Mutating a minibinder against a viral phosphatase

The most distinctive residue at this site is a helical tyrosine surrounded by aliphatic side chains. It belongs to the target, a putative dual specificity phosphatase from Sulfolobales Beppu filamentous virus 3. The structures here are computed, and every statement about binding comes from a prediction of the interface, with nothing measured.

Target sequence: MIVRRVDDIVWQSDYEYAIKHGNEYDYVISVAKECKHPRASLWIPQDDNVYIPADRYVTVYNFIKQHDNGKSKFLIHCCAGMSRSVAYSIAYLVLRYGITVSEAKRRMGINYMLHPDIEKSLVM

Starting binder, three helices in 63 residues: MMSEEEEYKELMEKQKELAEEIAKRYGESSPFMIQLIYALLKPMTIEEKIKELKEIIEKLKKN

In silico complex, binder last:
């Protein structure tokens, strides 16, 4: 079971955590085609191990920005919690705080390379 | 109220200013930052784009 704090209002996880703890969040954002939370507030049926278009990263960022009321809590999850939801969380941090991908990874405690095609979507 | 020509000029100026700030701060990550920002701006009117760009540029200059 994987869960990471992204910032003060956003967490990132695998599907197991989302199923067990998703009700503790105001909004659950599912970013996996094969792992949709029953209470998903937003579902992006993202295939694993493929390049992620910038429009999809922005969709998640805009959803969070739109629903942040000063106390809202958000959970971004995929299936394994190792790649897709990590990438969406990185893009959110980059957009929200104007930081680099490397700094976003550092904040999340990500010390490994994501899938090559997903890593490419975070560079170009 | 700005004319369409004046809005377009200001948009181009802000896009140039953004590109300069991104190049200073992101190096090899610059294409990703540009791509994200343009995806963010895509559904906006010219006036909305100008406002958002000003906010982004200000944020980048503080970092």
């Amino acid at each position: 079971m994987i869960v990471r704090r992204v910032d003060d209002i956003v967490w990132q996880s695998d599907y197991e955590y989302a199923i067990k703890h998703g009700n503790e969040y105001d909004y659950v954002i599912s970013v996996a085609k094969e792992c949709k939370h029953p209470r998903a507030s937003l579902w992006i049926p993202q295939d694993d191990n493929v390049y992620i278009p910038a429009d999809r990263y922005v969709t998640v960022y805009n959803f969070i920005k739109q629903h942040d009321n000063g106390k809202s809590k958000f959970l971004i999850h995929c299936c394994a919690g190792m790649s897709r939801s990590v990438a969406y969380s990185i893009a959110y941090l980059v957009l929200r705080y104007g930081i680099t991908v490397s700094e976003a990874k550092r904040r999340m405690g990500i010390n490994y390379m994501l899938h090559p095609d997903i890593e490419k979507s975070l560079v170009m | 109220m700005m004319s369409e020509e004046e809005e377009y000029k200001e948009l181009m100026e802000k896009q140039k200013e953004l590109a300069e700030e991104i190049a200073k701060r992101y190096g090899e990550s610059s294409p990703f930052m540009i791509q994200l920002i343009y995806a963010l701006l895509k559904p906006m009117t010219i006036e909305e784009k100008i406002k958002e760009l000003k906010e982004i540029i200000e944020k980048l200059k503080k970092n």

That tyrosine is Y57. At the start, F32 and L36 on the binder's second helix both lie against it, while the first helix meets the target's G98–T100 loop and the third reaches target R96. All mutations are in the binder, and each step is made on, and compared with, the best design so far.

Step 1 is Y26H+E52Q+K59N, and predicted affinity is higher. On the first helix, H26 keeps the tyrosine's hydrogen bond to the target's G98 backbone and still touches I99 and T100. On the third, Q52 gives up a faint contact with target K65, and N59 loses the bond to the R96 backbone. The salt bridge from binder K42 to target D55 also goes. These contacts do not explain the gain, but all three mutations carry forward.

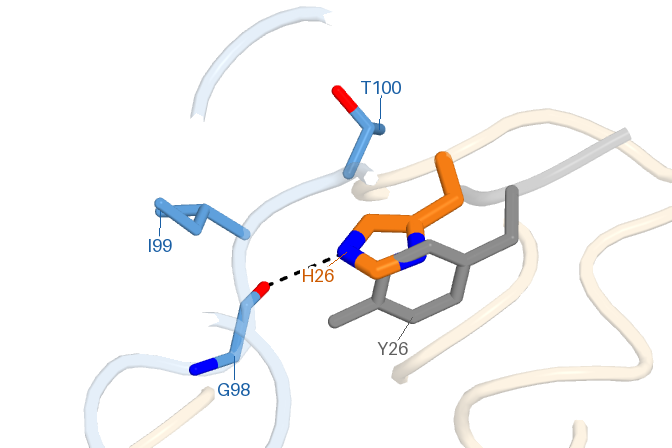
Y26H beside target G98, I99 and T100, with the old side chain gray, the new one orange and target residues blue. Only one of the repeated predictions is pictured each time, with dashes for its possible hydrogen bonds; some don't hold up in repeat predictions, and the text doesn't count them.

With F32A+L40D in step 2, the binder is predicted to bind far more weakly and cannot be placed reliably. F32 had filled a hydrophobic pocket lined by target Y57, A91, V94, V101 and L122, and L40 had covered target V58 and Y61. Alanine would leave the pocket mostly empty and aspartate would put charge on a nonpolar patch, so either could be responsible.

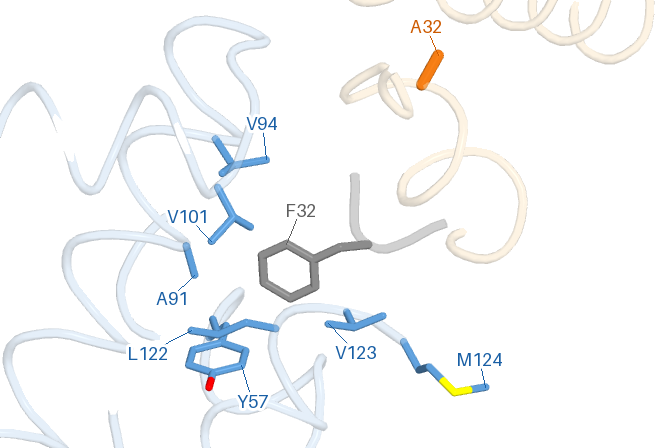
F32A laid onto the earlier pose, among target Y57, A91, V94, V101 and L122.

Step 3, N59K, is predicted to bind far more tightly. Asparagine made no lasting contact, whereas the restored lysine lies along target R96 and hydrogen bonds to the L95 and R96 backbone. Its length and charge probably suit the carbonyls exposed at that helix end. Binder E28 also gains bonds to target S102, although H26 loses its bond to G98. The best design so far is now the start plus Y26H+E52Q.

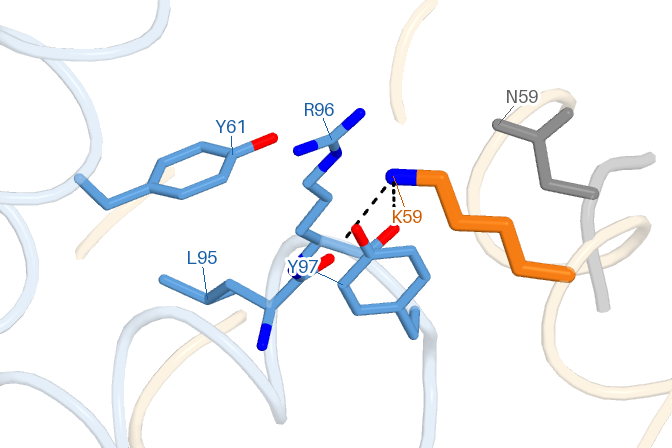
N59K near target L95, R96 and Y97.

E28S+L60F, in step 4, gives much lower predicted affinity and no dependable model of the complex. From the loop between the first two helices, E28 had touched target T100 and bonded to both the side chain and backbone of S102. Serine may fall short of them, and phenylalanine may crowd the spot where third-helix L60 rested on target G98.

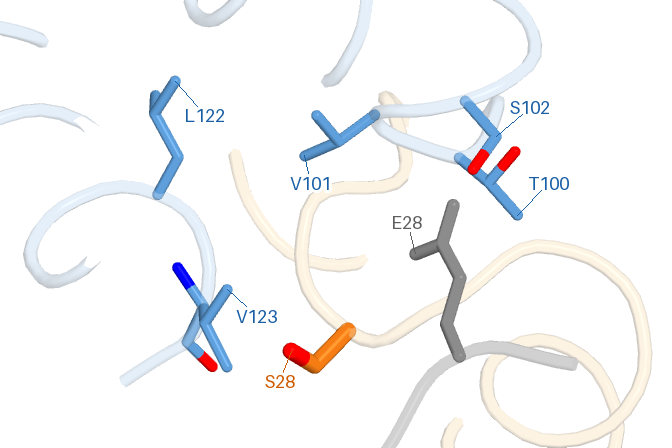
E28S laid onto the earlier pose, near target T100, V101 and S102.

In step 5, I22K+E28D+K59F is predicted to bind much worse. On the first helix, K22 makes fuller contact with the target's G98–T100 loop than isoleucine did, and D28 still bonds to S102 while adding a bond to T100. F59, however, only grazes target R96 and Y97, and binder N63 loses its bond to the G98 backbone. Losing the lysine's hydrogen bonds is the likeliest cause, given step 3.

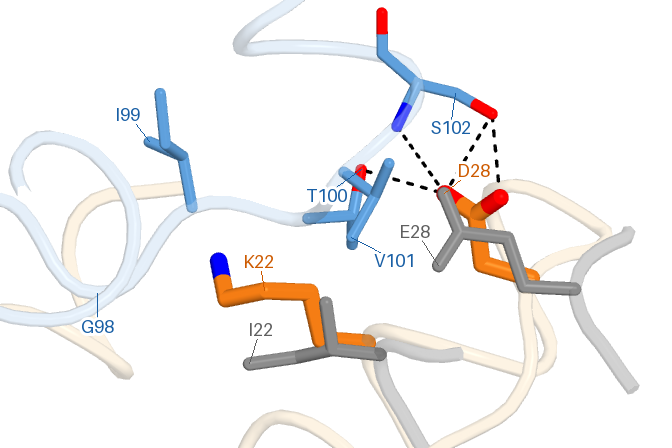
E28D and I22K along the target stretch from G98 to S102.

Predicted affinity is also far lower for E28T+Q35A in step 6, where the binder finds no convincing position. Threonine probably cannot reproduce the glutamate's bonds to target S102. On the second helix, alanine cannot make the hydrogen bond that Q35 made to the backbone of target M124. The two possible losses cannot be separated.

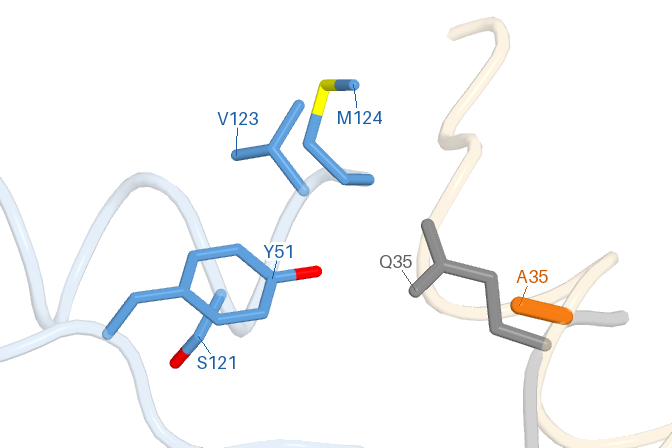
Q35A laid onto the earlier pose, near target Y51, V123 and M124.

Step 7 brings I22T+L36I, which is predicted to bind far worse, with its placement left uncertain. I22 had only brushed the target loop, but L36 sat among target Y57, A91, V94 and L95. Isoleucine is just as hydrophobic, yet it branches nearer the backbone and may fit that space poorly. A contribution from T22 remains possible.

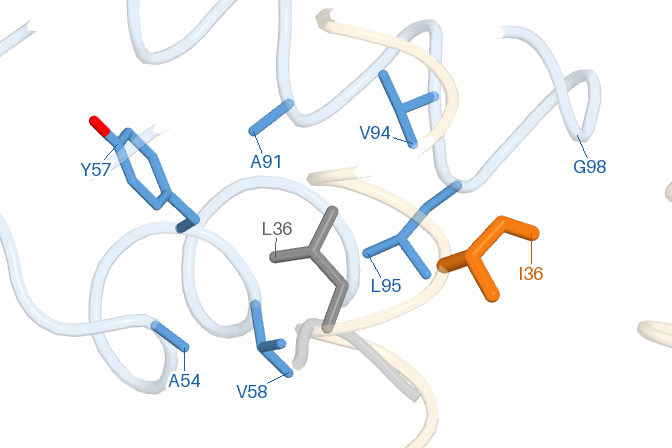
L36I laid onto the earlier pose, among target Y57, A91, V94 and L95.

I22K alone, in step 8, leaves predicted affinity about the same and is not kept. The lysine rests against target T100, while binder N63 loses its bond to G98. This suggests that the loss in step 5 came mainly from the mutations at 28 or 59.

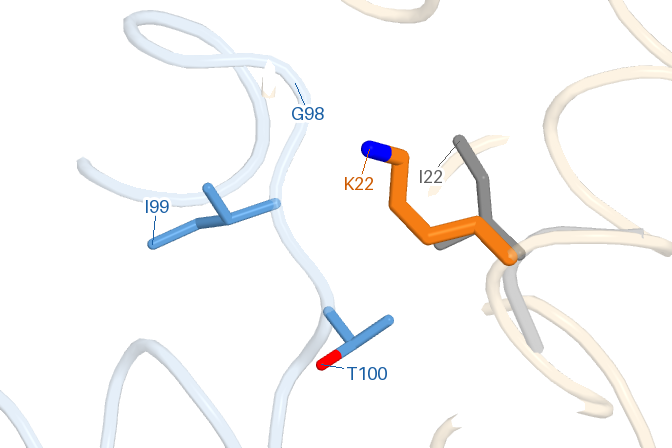
I22K beside target G98, I99 and T100.

For F32I+A39E in step 9, predicted affinity is lower. I32 keeps target L122 and touches V123 and M124, but loses Y57, A91, V94 and V101, so the smaller side chain seems to reach only the rim of the pocket. Farther along the second helix, E39 contacts target A54 and V58 as alanine did, though a charge there may carry its own cost.

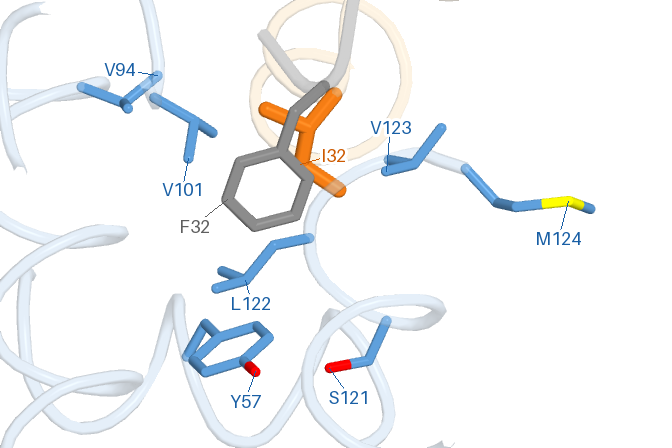
F32I with target Y57, V94, V101 and L122 to M124.

Step 10, S29A+Q35N, is predicted to bind much more weakly. Loop position 29 has no persistent target contact with either side chain. N35, one methylene shorter than glutamine, loses target M124 and just skims A54. Binder E28 also comes away from target T100 and S102, so one or both mutations may have shifted the loop.

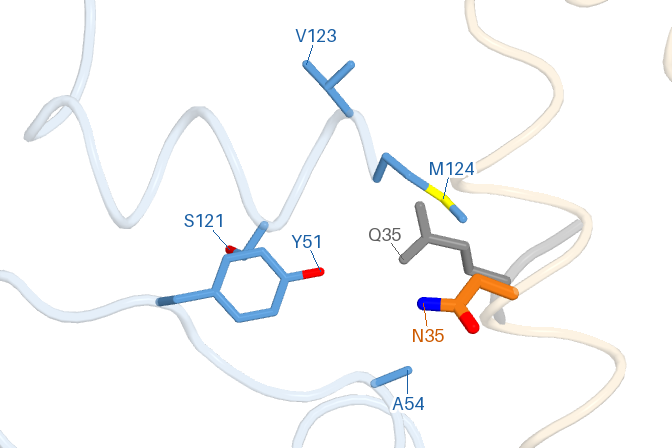
Q35N near target A54, V123 and M124.

With I22L+M33Q in step 11, the binder is predicted to bind better. L22 lies against target I99 and T100, where isoleucine made only glancing contact with the loop. On the second helix, Q33 gives up target L95 but keeps V94 and adds a hydrogen bond to the I99 backbone, which methionine could not make. Q35 loses its bond to target M124. Either mutation could account for the gain, and both enter the best design so far.

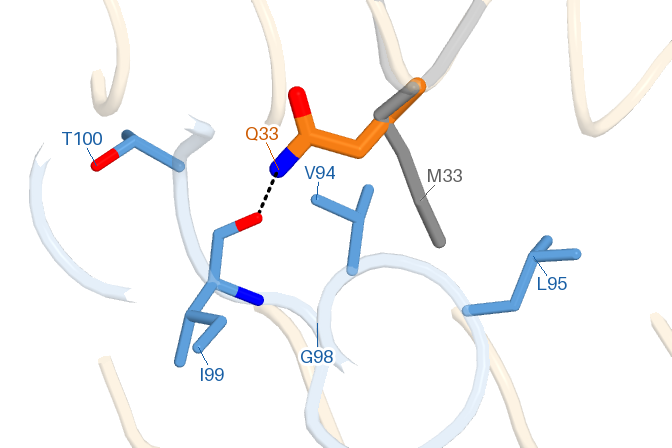
M33Q near target V94, L95 and I99.

E55K, in step 12, makes no real difference to predicted affinity and is set aside. The third-helix glutamate only brushed target K65, and the lysine has no lasting partner. Tolerance of a charge reversal suggests that this position contributes little.

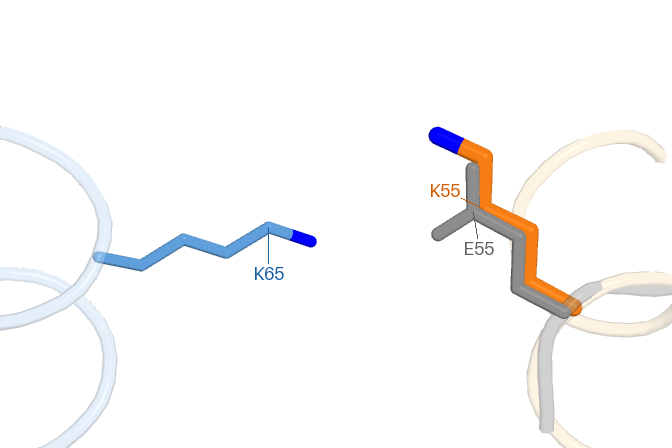
E55K near target K65.

Step 13 combines L22V+F32L+L36K and is predicted to bind far more weakly, with no trustworthy arrangement of the two chains. Valine shortens the side chain facing target I99 and T100, leucine removes the ring from the pocket, and lysine brings charge toward target V94 and L95. Any of these could be costly.

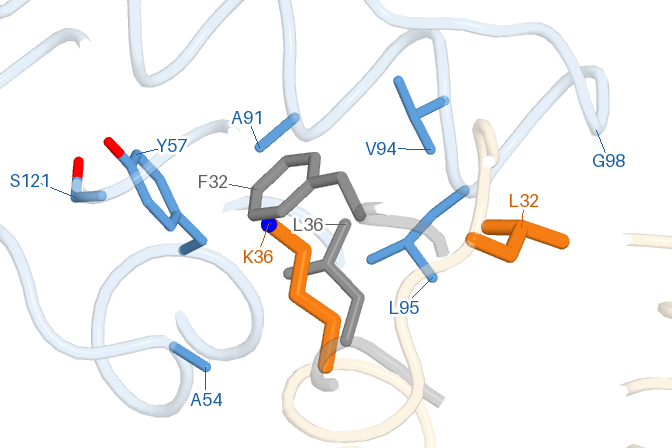
F32L and L36K laid onto the earlier pose, among target Y57, A91, V94 and L95.

In step 14, E28F lowers predicted affinity sharply. The ring touches target S102, but the contact with T100 is gone, as are the hydrogen bonds to the V101 and S102 backbone and the S102 hydroxyl. Binder F32 gains a backbone bond to target V123, evidently without compensating. As a single mutation, this is good evidence that the target wants a hydrogen bond acceptor here.

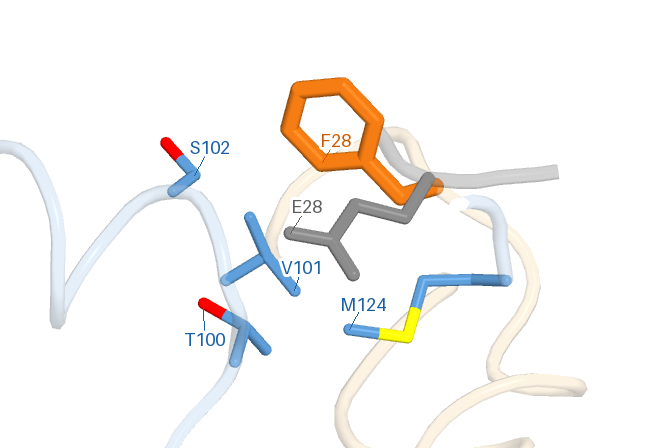
E28F beside target T100, V101 and S102.

L22I+Q33M+K61E, in step 15, is predicted to bind much worse, and its docking is unresolved. The first two mutations undo step 11, giving up the leucine's fit and the glutamine's bond to target I99. Yet I22 and M33 had supported a defined complex before, which casts suspicion on K61E. Binder K61, on the third helix, had no steady partner on the target, so the contacts cannot explain the size of the drop.

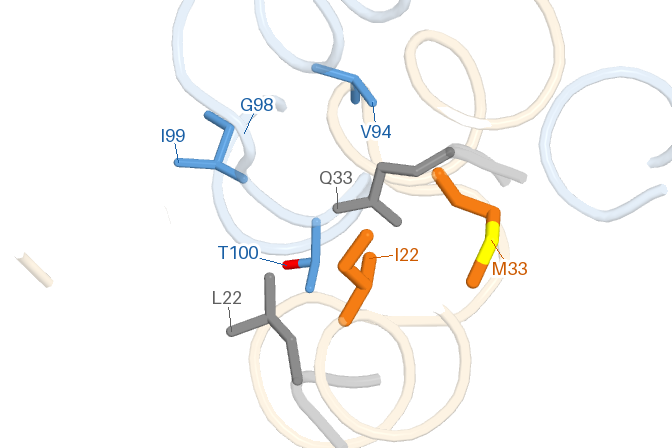
Q33M and L22I laid onto the earlier pose, near target V94, I99 and T100.

Step 16 is L40F+N63V, and predicted affinity is far lower. F40 covers target V58 and Y61 just as leucine did. At the binder's C terminus, valine cannot replace the asparagine's hydrogen bonds to the target's Y97 and G98 backbone. That is the more visible loss, although the bulk of F40 may also matter.

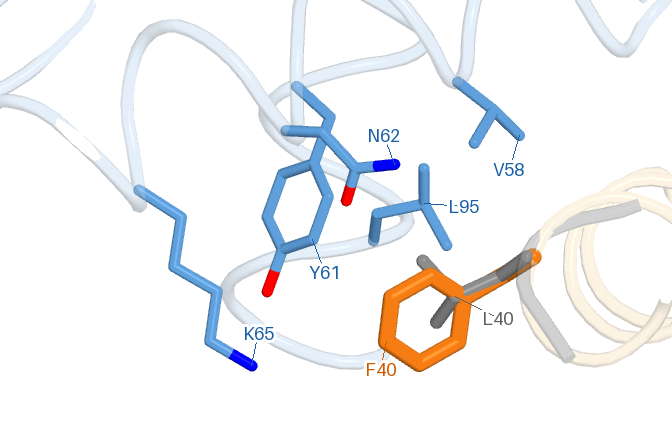
L40F against target V58 and Y61.

Y8F+H26Y, in step 17, is predicted to bind far more weakly, without a reliable binding position. Y8, early in the first helix, had no regular contact with the target, and H26 rested on target T100. Tyrosine did fit at 26 in the starting design, so either it suits its new neighbours less well or Y8F disturbs the binder itself.

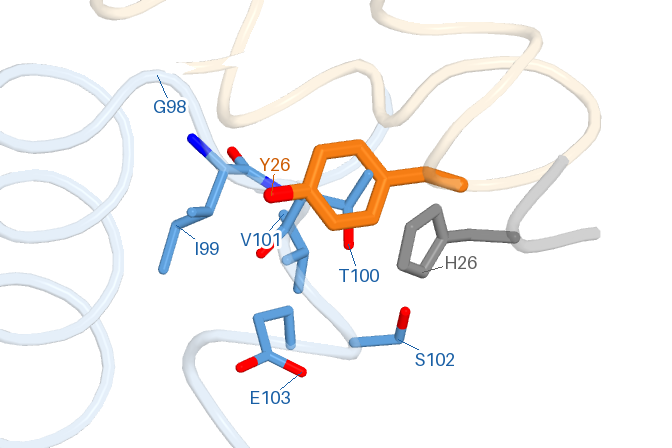
H26Y laid onto the earlier pose, beside the target stretch from G98 to E103.

With S30D in step 18, predicted affinity is much lower and the complex is no longer modelled with confidence. S30, in the binder's loop, had hydrogen bonded to the backbone of target V123. Aspartate is larger and cannot donate a hydrogen bond from its charged side chain, so it probably clashes with or is repelled by the backbone oxygens there.

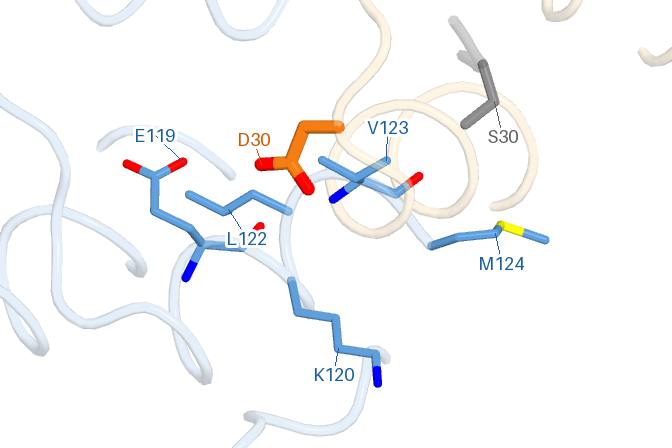
S30D laid onto the earlier pose, near target L122, V123 and M124.

Step 19, L40K+E55R, is predicted to bind worse. K40 still lies on target V58 and Y61, while R55 makes no lasting contact. Since lysine at 55 was neutral, the likelier cause is the exchange of leucine for a charged side chain on that hydrophobic patch.

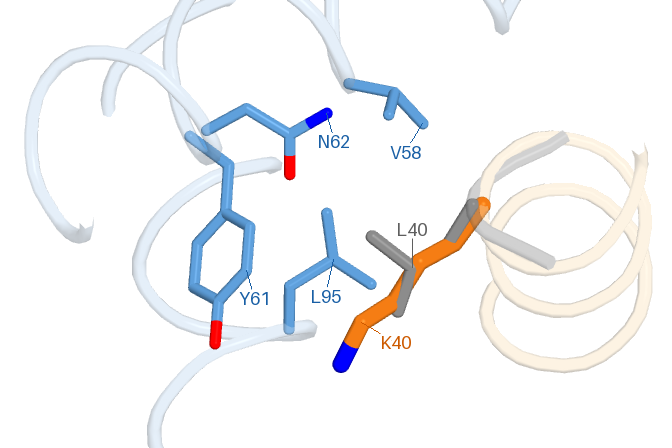
L40K against target V58 and Y61.

The best design overall is the one from step 11, which differs from the start by I22L+Y26H+M33Q+E52Q. It is predicted to bind far more tightly than the start, with a confidently modelled interface in which Q52 hydrogen bonds to target K65.

Final binder: MMSEEEEYKELMEKQKELAEELAKRHGESSPFQIQLIYALLKPMTIEEKIKQLKEIIEKLKKN

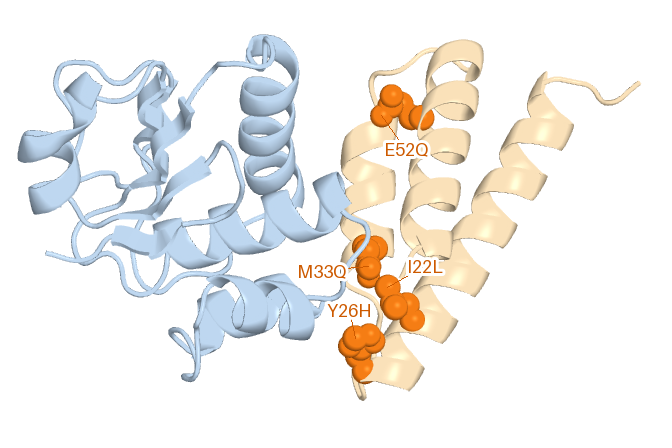
The whole final complex, with the target pale blue, the binder pale orange and side chains that differ from the start as orange spheres.

For this target, the predictions favor a hydrophobic center bordered by hydrogen bonds, mostly to the target's backbone. The center takes binder F32 in the pocket beside target Y57, L36 next to it, and L40 over target V58 and Y61. Smaller, differently branched or charged replacements all appear in designs with lower predicted affinity, though always alongside other mutations.

Around the border, single mutations give the clearest support for binder E28 as an acceptor facing target S102, a small S30 at target V123, and a long, positive K59 reaching the L95 and R96 backbone. The predictions also favor L22 and Q33 together at target I99 and, less certainly, keeping H26, Q35 and N63, while position 55 looks permissive. They argue against charge in the center, aspartate at 30, and trading the border's hydrogen bonds for hydrophobic bulk.